A minibinder against a Brevibacillus laterosporus kinase

A phenylalanine projects from a helix of the target, a serine/threonine protein kinase from Brevibacillus laterosporus, and two helices of a 70-residue minibinder gather around its ring. All structures and binding outcomes described here are computed predictions, not measurements.

Target sequence: MNLYNDMTEQELKHLLDNKMGKLLGEGNHGKVFELGDDYVIKYFIGRSYTEDYVALEALQESKFTPRLYAHVHDTYVVMEKVRGITLSDYLTINKTLPEGIETQVEELIREYAELGWQLPDLKEREHILWIEEDRAIKYIDFGVMDNFITVKERHPEFYKKTIDNQVKDSISVITKAKEFGIFV

Starting binder: MPKRPMTDKDLERLIQLLEDMGTDNAKLLIEVIKDFSTNREVVRALKAYIPSLPGDPELADKLREFFKPF

Structure prediction before any mutation:
């Protein structure tokens, strides 16, 4: 068991024993539950647990990454509860995306890429949360991240061009979504 | 429009396409493919790389066609 950001074993046990809440989501990689007011717990199911933990831990220095509080090998992670809505929901409600979203999405992609990790293009809309209070985004699905550290090291020009193109494509998707009021 | 995962047979087809093309870009991509751990990584990275194939429009067109179902 690894503990982070001043989480204690006693505090974690109290949360697990007394503060387990609603199922927030279920996917191919696990189940996510509320854990008290300020945390979520993701229980792993099968093959994706290693990448979910590894990416989440590796990306902790990024402002776009939820704080990690606990990891139990092959079992679960506990992380900050991100109080936001997906970009897809924001678009459905508002028929546009937040001002400045292009800059933040570019920063997210480039910051993660500098650390050797890439987002999936199609899933960034479902797994990028807009936090209205902060007027900022966070990314929340680390089980689908790709570790390109070897490619970054061995093929740096290929890697740079790949990232530049992903940024360009993501900005194009955002621009079209703002124009049409839907993701196309 | 759901995309299907790339199989090892699909990867063999991709490598054969690149070998048949034989251009410097195709040879680079064969070497890059060796450093991916999964077929998902190959699909994601190469689809994103296609716009960077200046001077090789035939390869770019063949790769766009190859990656359509993925």

That ring is the target's Phe158, met by binder residues Leu29 and Val32 from helix 2 and Ala45 and Tyr49 from helix 3. The target's Phe148 and Val151 extend the nonpolar surface, while its Asp146, Arg154, His155 and Asn165 offer polar partners. Every change is made in the binder, on the best design so far.

Following Asp35→Tyr, the target is predicted to be bound less well than by the starting design. In helix 2, the aspartate rests against target Thr150, forms a salt bridge with Arg154 and hydrogen-bonds to His155. The variant has no reliable pose, but a bulky ring plausibly fits this polar corner poorly.

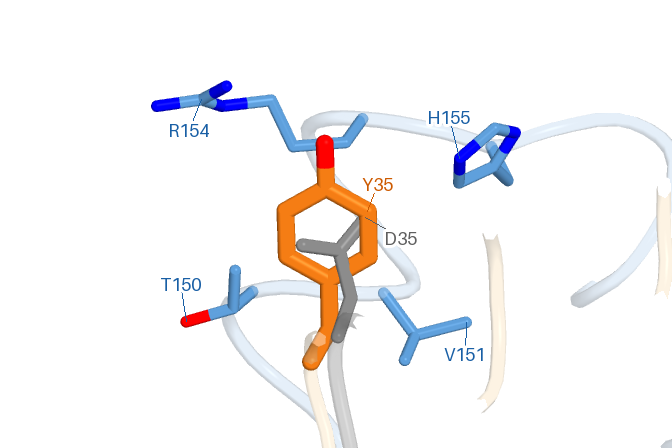
Asp35→Tyr, with the old side chain gray, the new one orange, and target Thr150, Val151, Arg154 and His155 blue. In every panel, a dashed line is a polar contact in that particular model; the description keeps to bonds found in a majority of the models.

The predicted verdict on Ala48→Gly is roughly steady binding. This helix 3 residue hydrogen-bonds to target Asn165 through its backbone, which glycine can also do. With nothing gained, alanine stays.

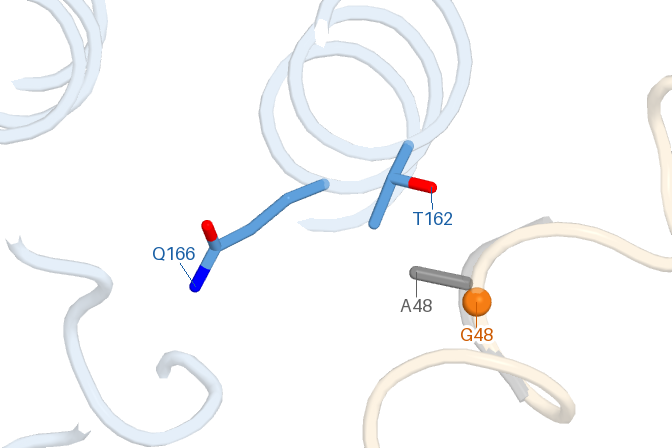
Ala48→Gly beside target Thr162 and Gln166.

For Pro51→Ser, we would expect weaker binding than the starting design's. The proline, in the loop after helix 3, lies against target Asn165. Serine makes a hydrogen bond there instead, which apparently does not replace the ring's packing or rigidity.

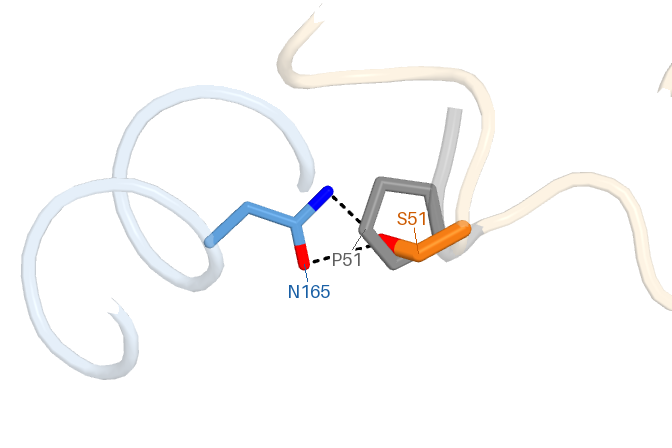
Pro51→Ser beside target Asn165.

With Leu29→Val, modelled binding deteriorates. Leucine reaches from helix 2 to target Phe158. The shorter valine may fall short of the ring, though the variant cannot be placed with confidence.

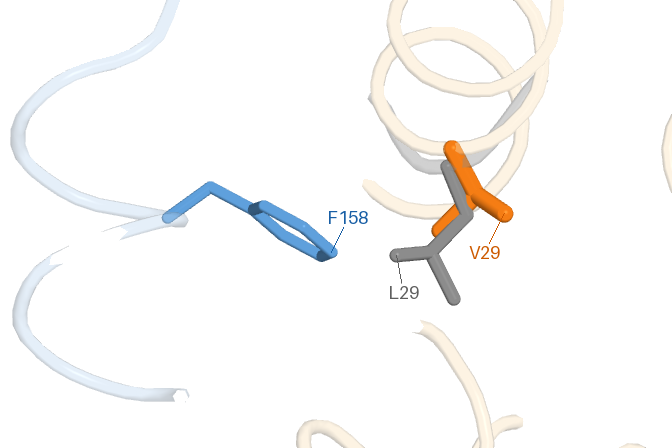
Leu29→Val beside target Phe158.

Here Glu31→Ser/Glu41→Trp/Leu46→Glu lowers predicted binding sharply. Originally, Glu31 in helix 2 grazes target His155, while in helix 3 Glu41 meets target Asp146 and Phe148, and Leu46 brushes Phe158. A charge near that ring could be costly, but no dependable pose emerges and the three effects cannot be separated.

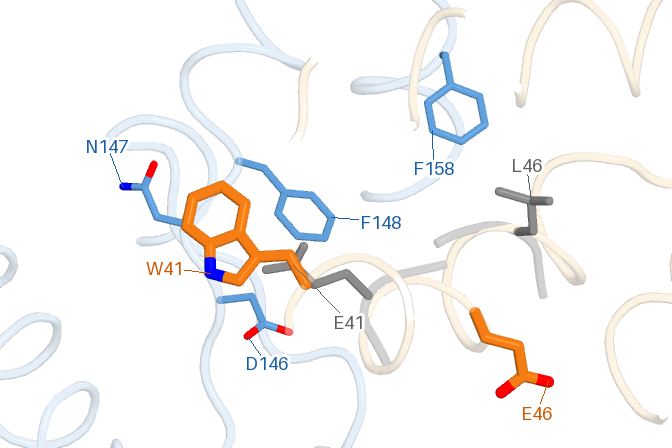
Glu41→Trp/Leu46→Glu with target Asp146, Asn147, Phe148 and Phe158.

Judged against the starting design, Pro51→Leu diminishes predicted binding. The complex is too uncertain to show what becomes of the contact with target Asn165. Since polar and nonpolar replacements both lose ground, proline's constraint on the loop may be what matters.

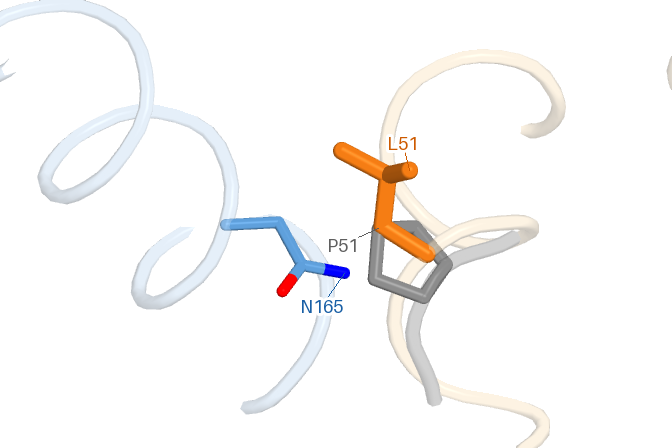
Pro51→Leu beside target Asn165.

Following Asp35→Asn, the target is expected to be bound about as well as before. Asparagine still touches target Thr150 and hydrogen-bonds to His155, and a hydrogen bond to Arg154 replaces the salt bridge. Compact size and hydrogen bonding therefore seem more important here than charge. Aspartate is retained.

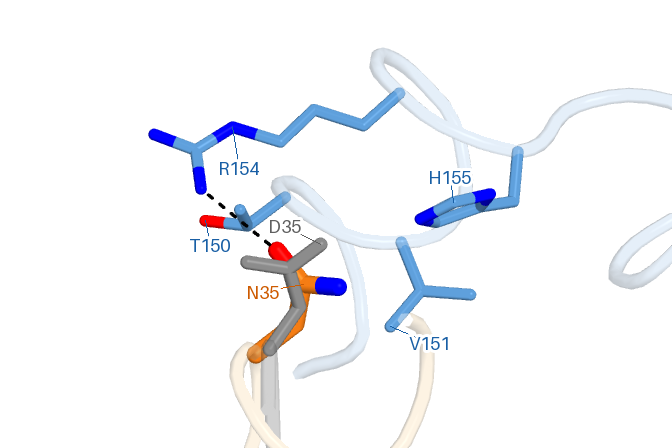
Asp35→Asn among target Thr150, Val151, Arg154 and His155.

The computed verdict on Asp35→Gln/Arg40→Val/Tyr49→Val is much weaker binding. Glutamine lengthens the side chain facing target Arg154 and His155. In helix 3, valine can reproduce neither Arg40's salt bridge to target Asp146 nor Tyr49's broad surface against Phe158 and Lys161. Any of these could contribute, and there is no trustworthy pose to consult.

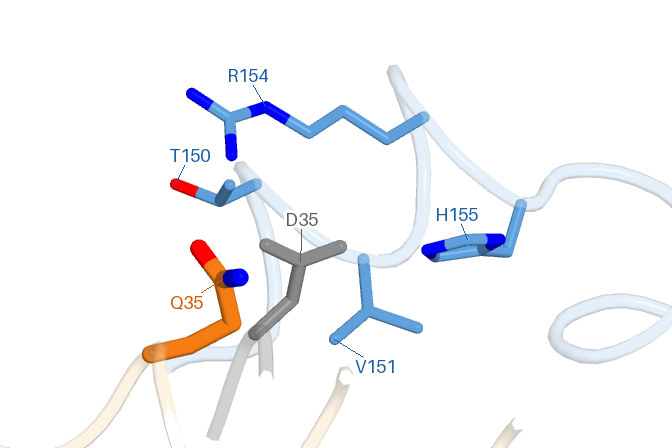
Asp35→Gln among target Thr150, Val151, Arg154 and His155.

For Tyr49→Asp, we would expect far weaker binding than the starting design's. Tyrosine lies against target Phe158 and Lys161. Although aspartate might in principle pair with the lysine, the variant finds no convincing placement, suggesting that the site needs the ring's nonpolar surface.

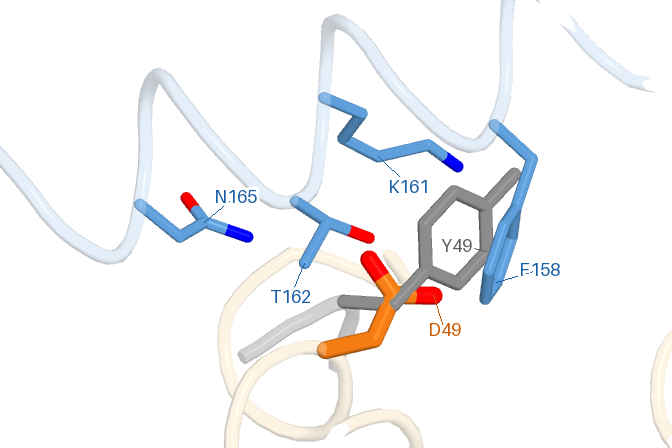
Tyr49→Asp with target Phe158, Lys161, Thr162 and Asn165.

With Glu41→Met, predicted binding improves greatly. Glutamate sits against target Phe148 and Asp146, bringing two negative charges together. Methionine touches the same two residues, so the gain probably comes from relieving repulsion and giving the aromatic ring a greasier neighbor. This becomes the best design so far, and Met41 is carried forward.

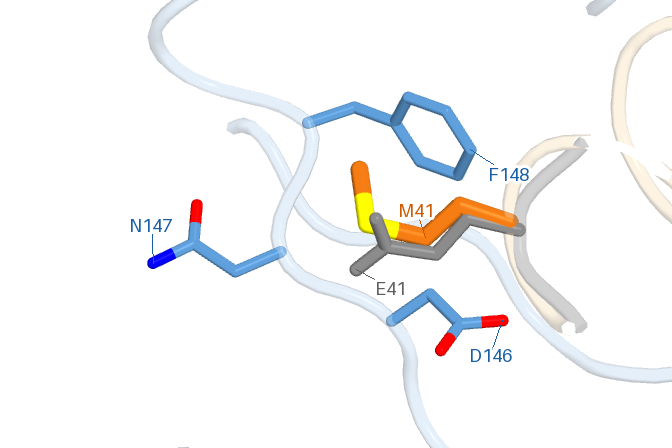
Glu41→Met beside target Asp146, Asn147 and Phe148.

Here Asp35→Glu/Arg40→Lys/Pro51→Gly lowers computed binding steeply. In the Met41 design, Asp35 pairs with target Arg154, Arg40 engages both target Asp146 and the backbone of Met145, and Pro51 meets target Asn165. The charges are conserved, so altered reach, hydrogen bonding or loop flexibility may be responsible, but the new contacts cannot be established.

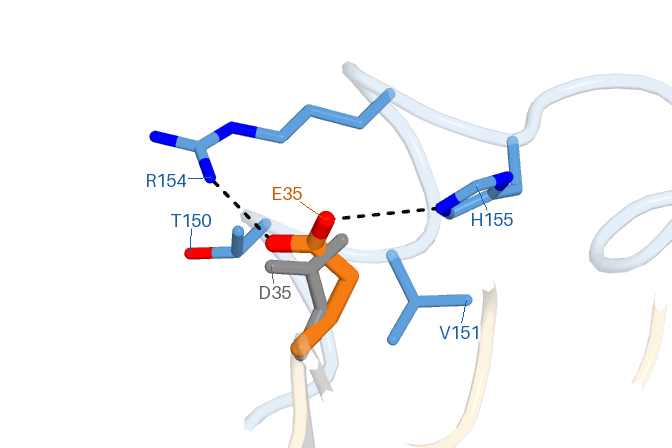
Asp35→Glu among target Thr150, Val151, Arg154 and His155.

Judged against the best design so far, Phe36→Gly/Ala48→Ser/Pro51→Met gives weaker predicted binding. From the loop between helices 2 and 3, Phe36 covers target Phe148, Val151 and Phe158. Neither Gly36 nor Met51 holds a lasting contact, while Ser48 keeps the backbone bond to target Asn165. The binder's Met41 now reaches target Val151, and its Arg44 shifts a hydrogen bond from the backbone of target Val144 to that of Leu119. Lost packing at positions 36 and 51 is a likely cause, in unknown proportions.

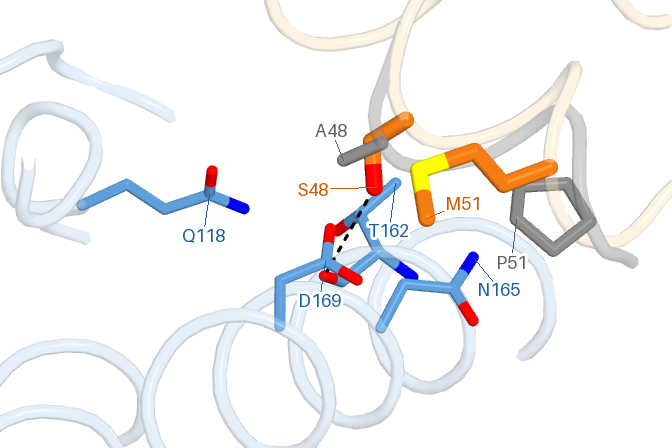
Ala48→Ser/Pro51→Met with target Gln118, Thr162, Asn165 and Asp169.

Following Leu46→Gln, the target is predicted to be bound far less well. In the Met41 design, this leucine rests on target Phe158, and glutamine gives up that contact. Binder Phe36 and Ala45 also lose the ring and Tyr49 leaves target Lys161, although Ala48 gains target Thr162. Leucine thus appears to support a whole nonpolar cluster.

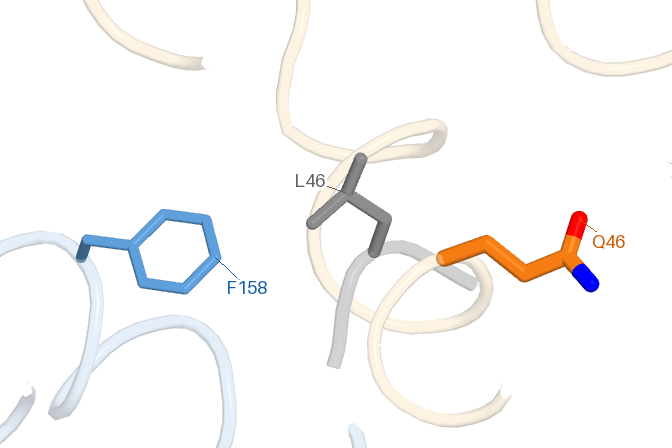
Leu46→Gln beside target Phe158.

The modelled verdict on Arg40→Tyr is worsened binding. Tyrosine only skims target Asp146, giving up arginine's salt bridge and its hydrogen bond to the Met145 backbone, which probably explains the loss. Binder Arg44 again trades the backbone of target Val144 for that of Leu119.

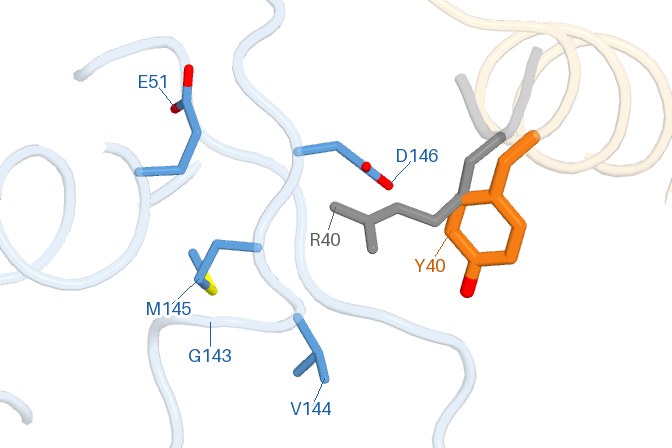
Arg40→Tyr with the target's Glu51, Gly143, Val144, Met145 and Asp146.

For Asp35→Glu/Phe36→Tyr/Ala45→Thr, we would expect weaker binding than the Met41 design's. Glu35 keeps the salt bridge to target Arg154 but exchanges Thr150 and His155 for Val151. Tyr36 holds target Phe148 and Val151 but loses Phe158, while Thr45 touches both rings as alanine does. Binder Arg40 also loses its bond to target Met145. These small losses may add up, though no one change can be blamed.

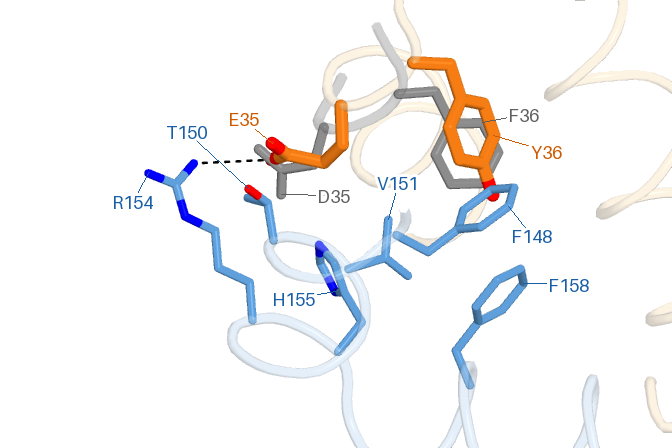
Asp35→Glu/Phe36→Tyr with target Phe148, Thr150, Val151, Arg154, His155 and Phe158.

With Val32→Ile/Arg44→Phe/Tyr49→Phe, binding is expected to deteriorate. Ile32 still meets target His155 and Phe158, and Phe49 still meets target Phe158 and Lys161. Phe44, in helix 3, lies against target Pro120 and Asp121 but lacks arginine's salt bridge to Asp146 and hydrogen bond to the Val144 backbone. Binder Arg40 also releases target Met145. The contacts point toward position 44, although that change is not tested alone.

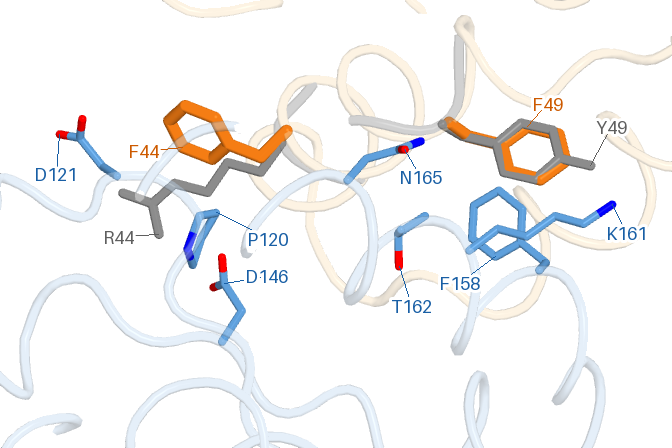
Arg44→Phe/Tyr49→Phe with target residues including Pro120, Asp121, Asp146, Phe158 and Lys161.

Here Leu28→Phe/Val42→Ile/Pro54→Asp raises predicted binding. None of the original three holds a steady target contact, but Phe28 now reaches from helix 2 to target Phe158. Ile42 in helix 3 and Asp54 in the following loop remain without partners on the target, while binder Ala48 and Tyr49 gain contact with target Thr162. The added ring is a plausible explanation, though the other changes could help indirectly. All three are kept.

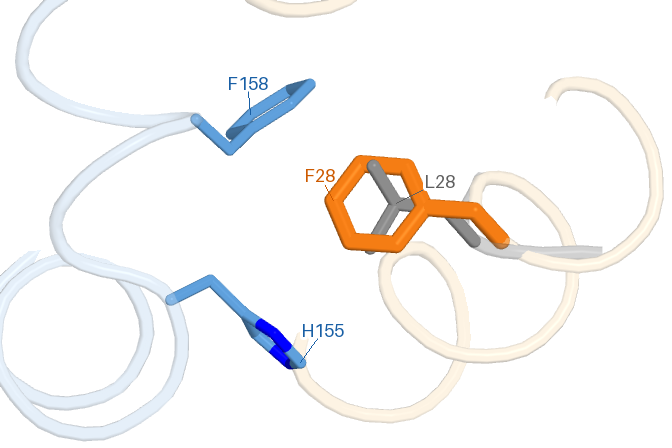
Leu28→Phe beside target His155 and Phe158.

The best design overall carries Leu28→Phe/Glu41→Met/Val42→Ile/Pro54→Asp. Its interface is modelled with confidence, and it is predicted to bind far better than the starting design.

Final binder: MPKRPMTDKDLERLIQLLEDMGTDNAKFLIEVIKDFSTNRMIVRALKAYIPSLDGDPELADKLREFFKPF

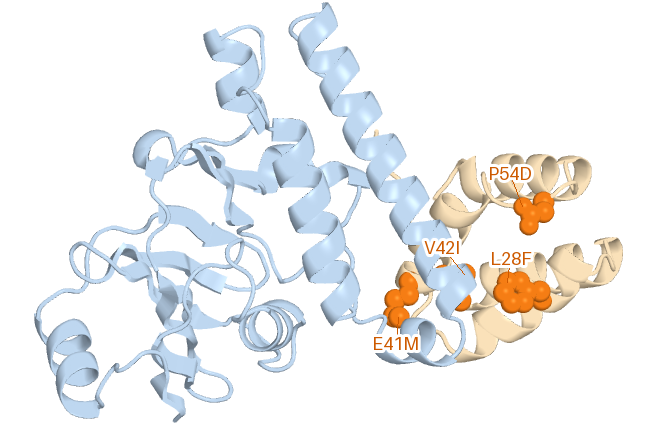
The final complex, with the target pale blue, the binder pale orange and side chains that differ from the start as orange spheres.

The predictions favor a binder that covers target Phe158 and Phe148 with nonpolar side chains: leucines at 29 and 46, aromatic rings at 36 and 49 and possibly 28, and Val32 and Ala45 alongside. The clearest gain comes from uncharged methionine at 41, beside target Asp146. Around this core, they favor arginines at 40 and 44 to engage Asp146 and the nearby target backbone, a short aspartate or asparagine at 35 for target Arg154 and His155, and proline at 51 against target Asn165. They disfavor a negative charge next to Asp146, shortened or polar replacements around Phe158, a bulky ring at 35 and loss of the loop proline.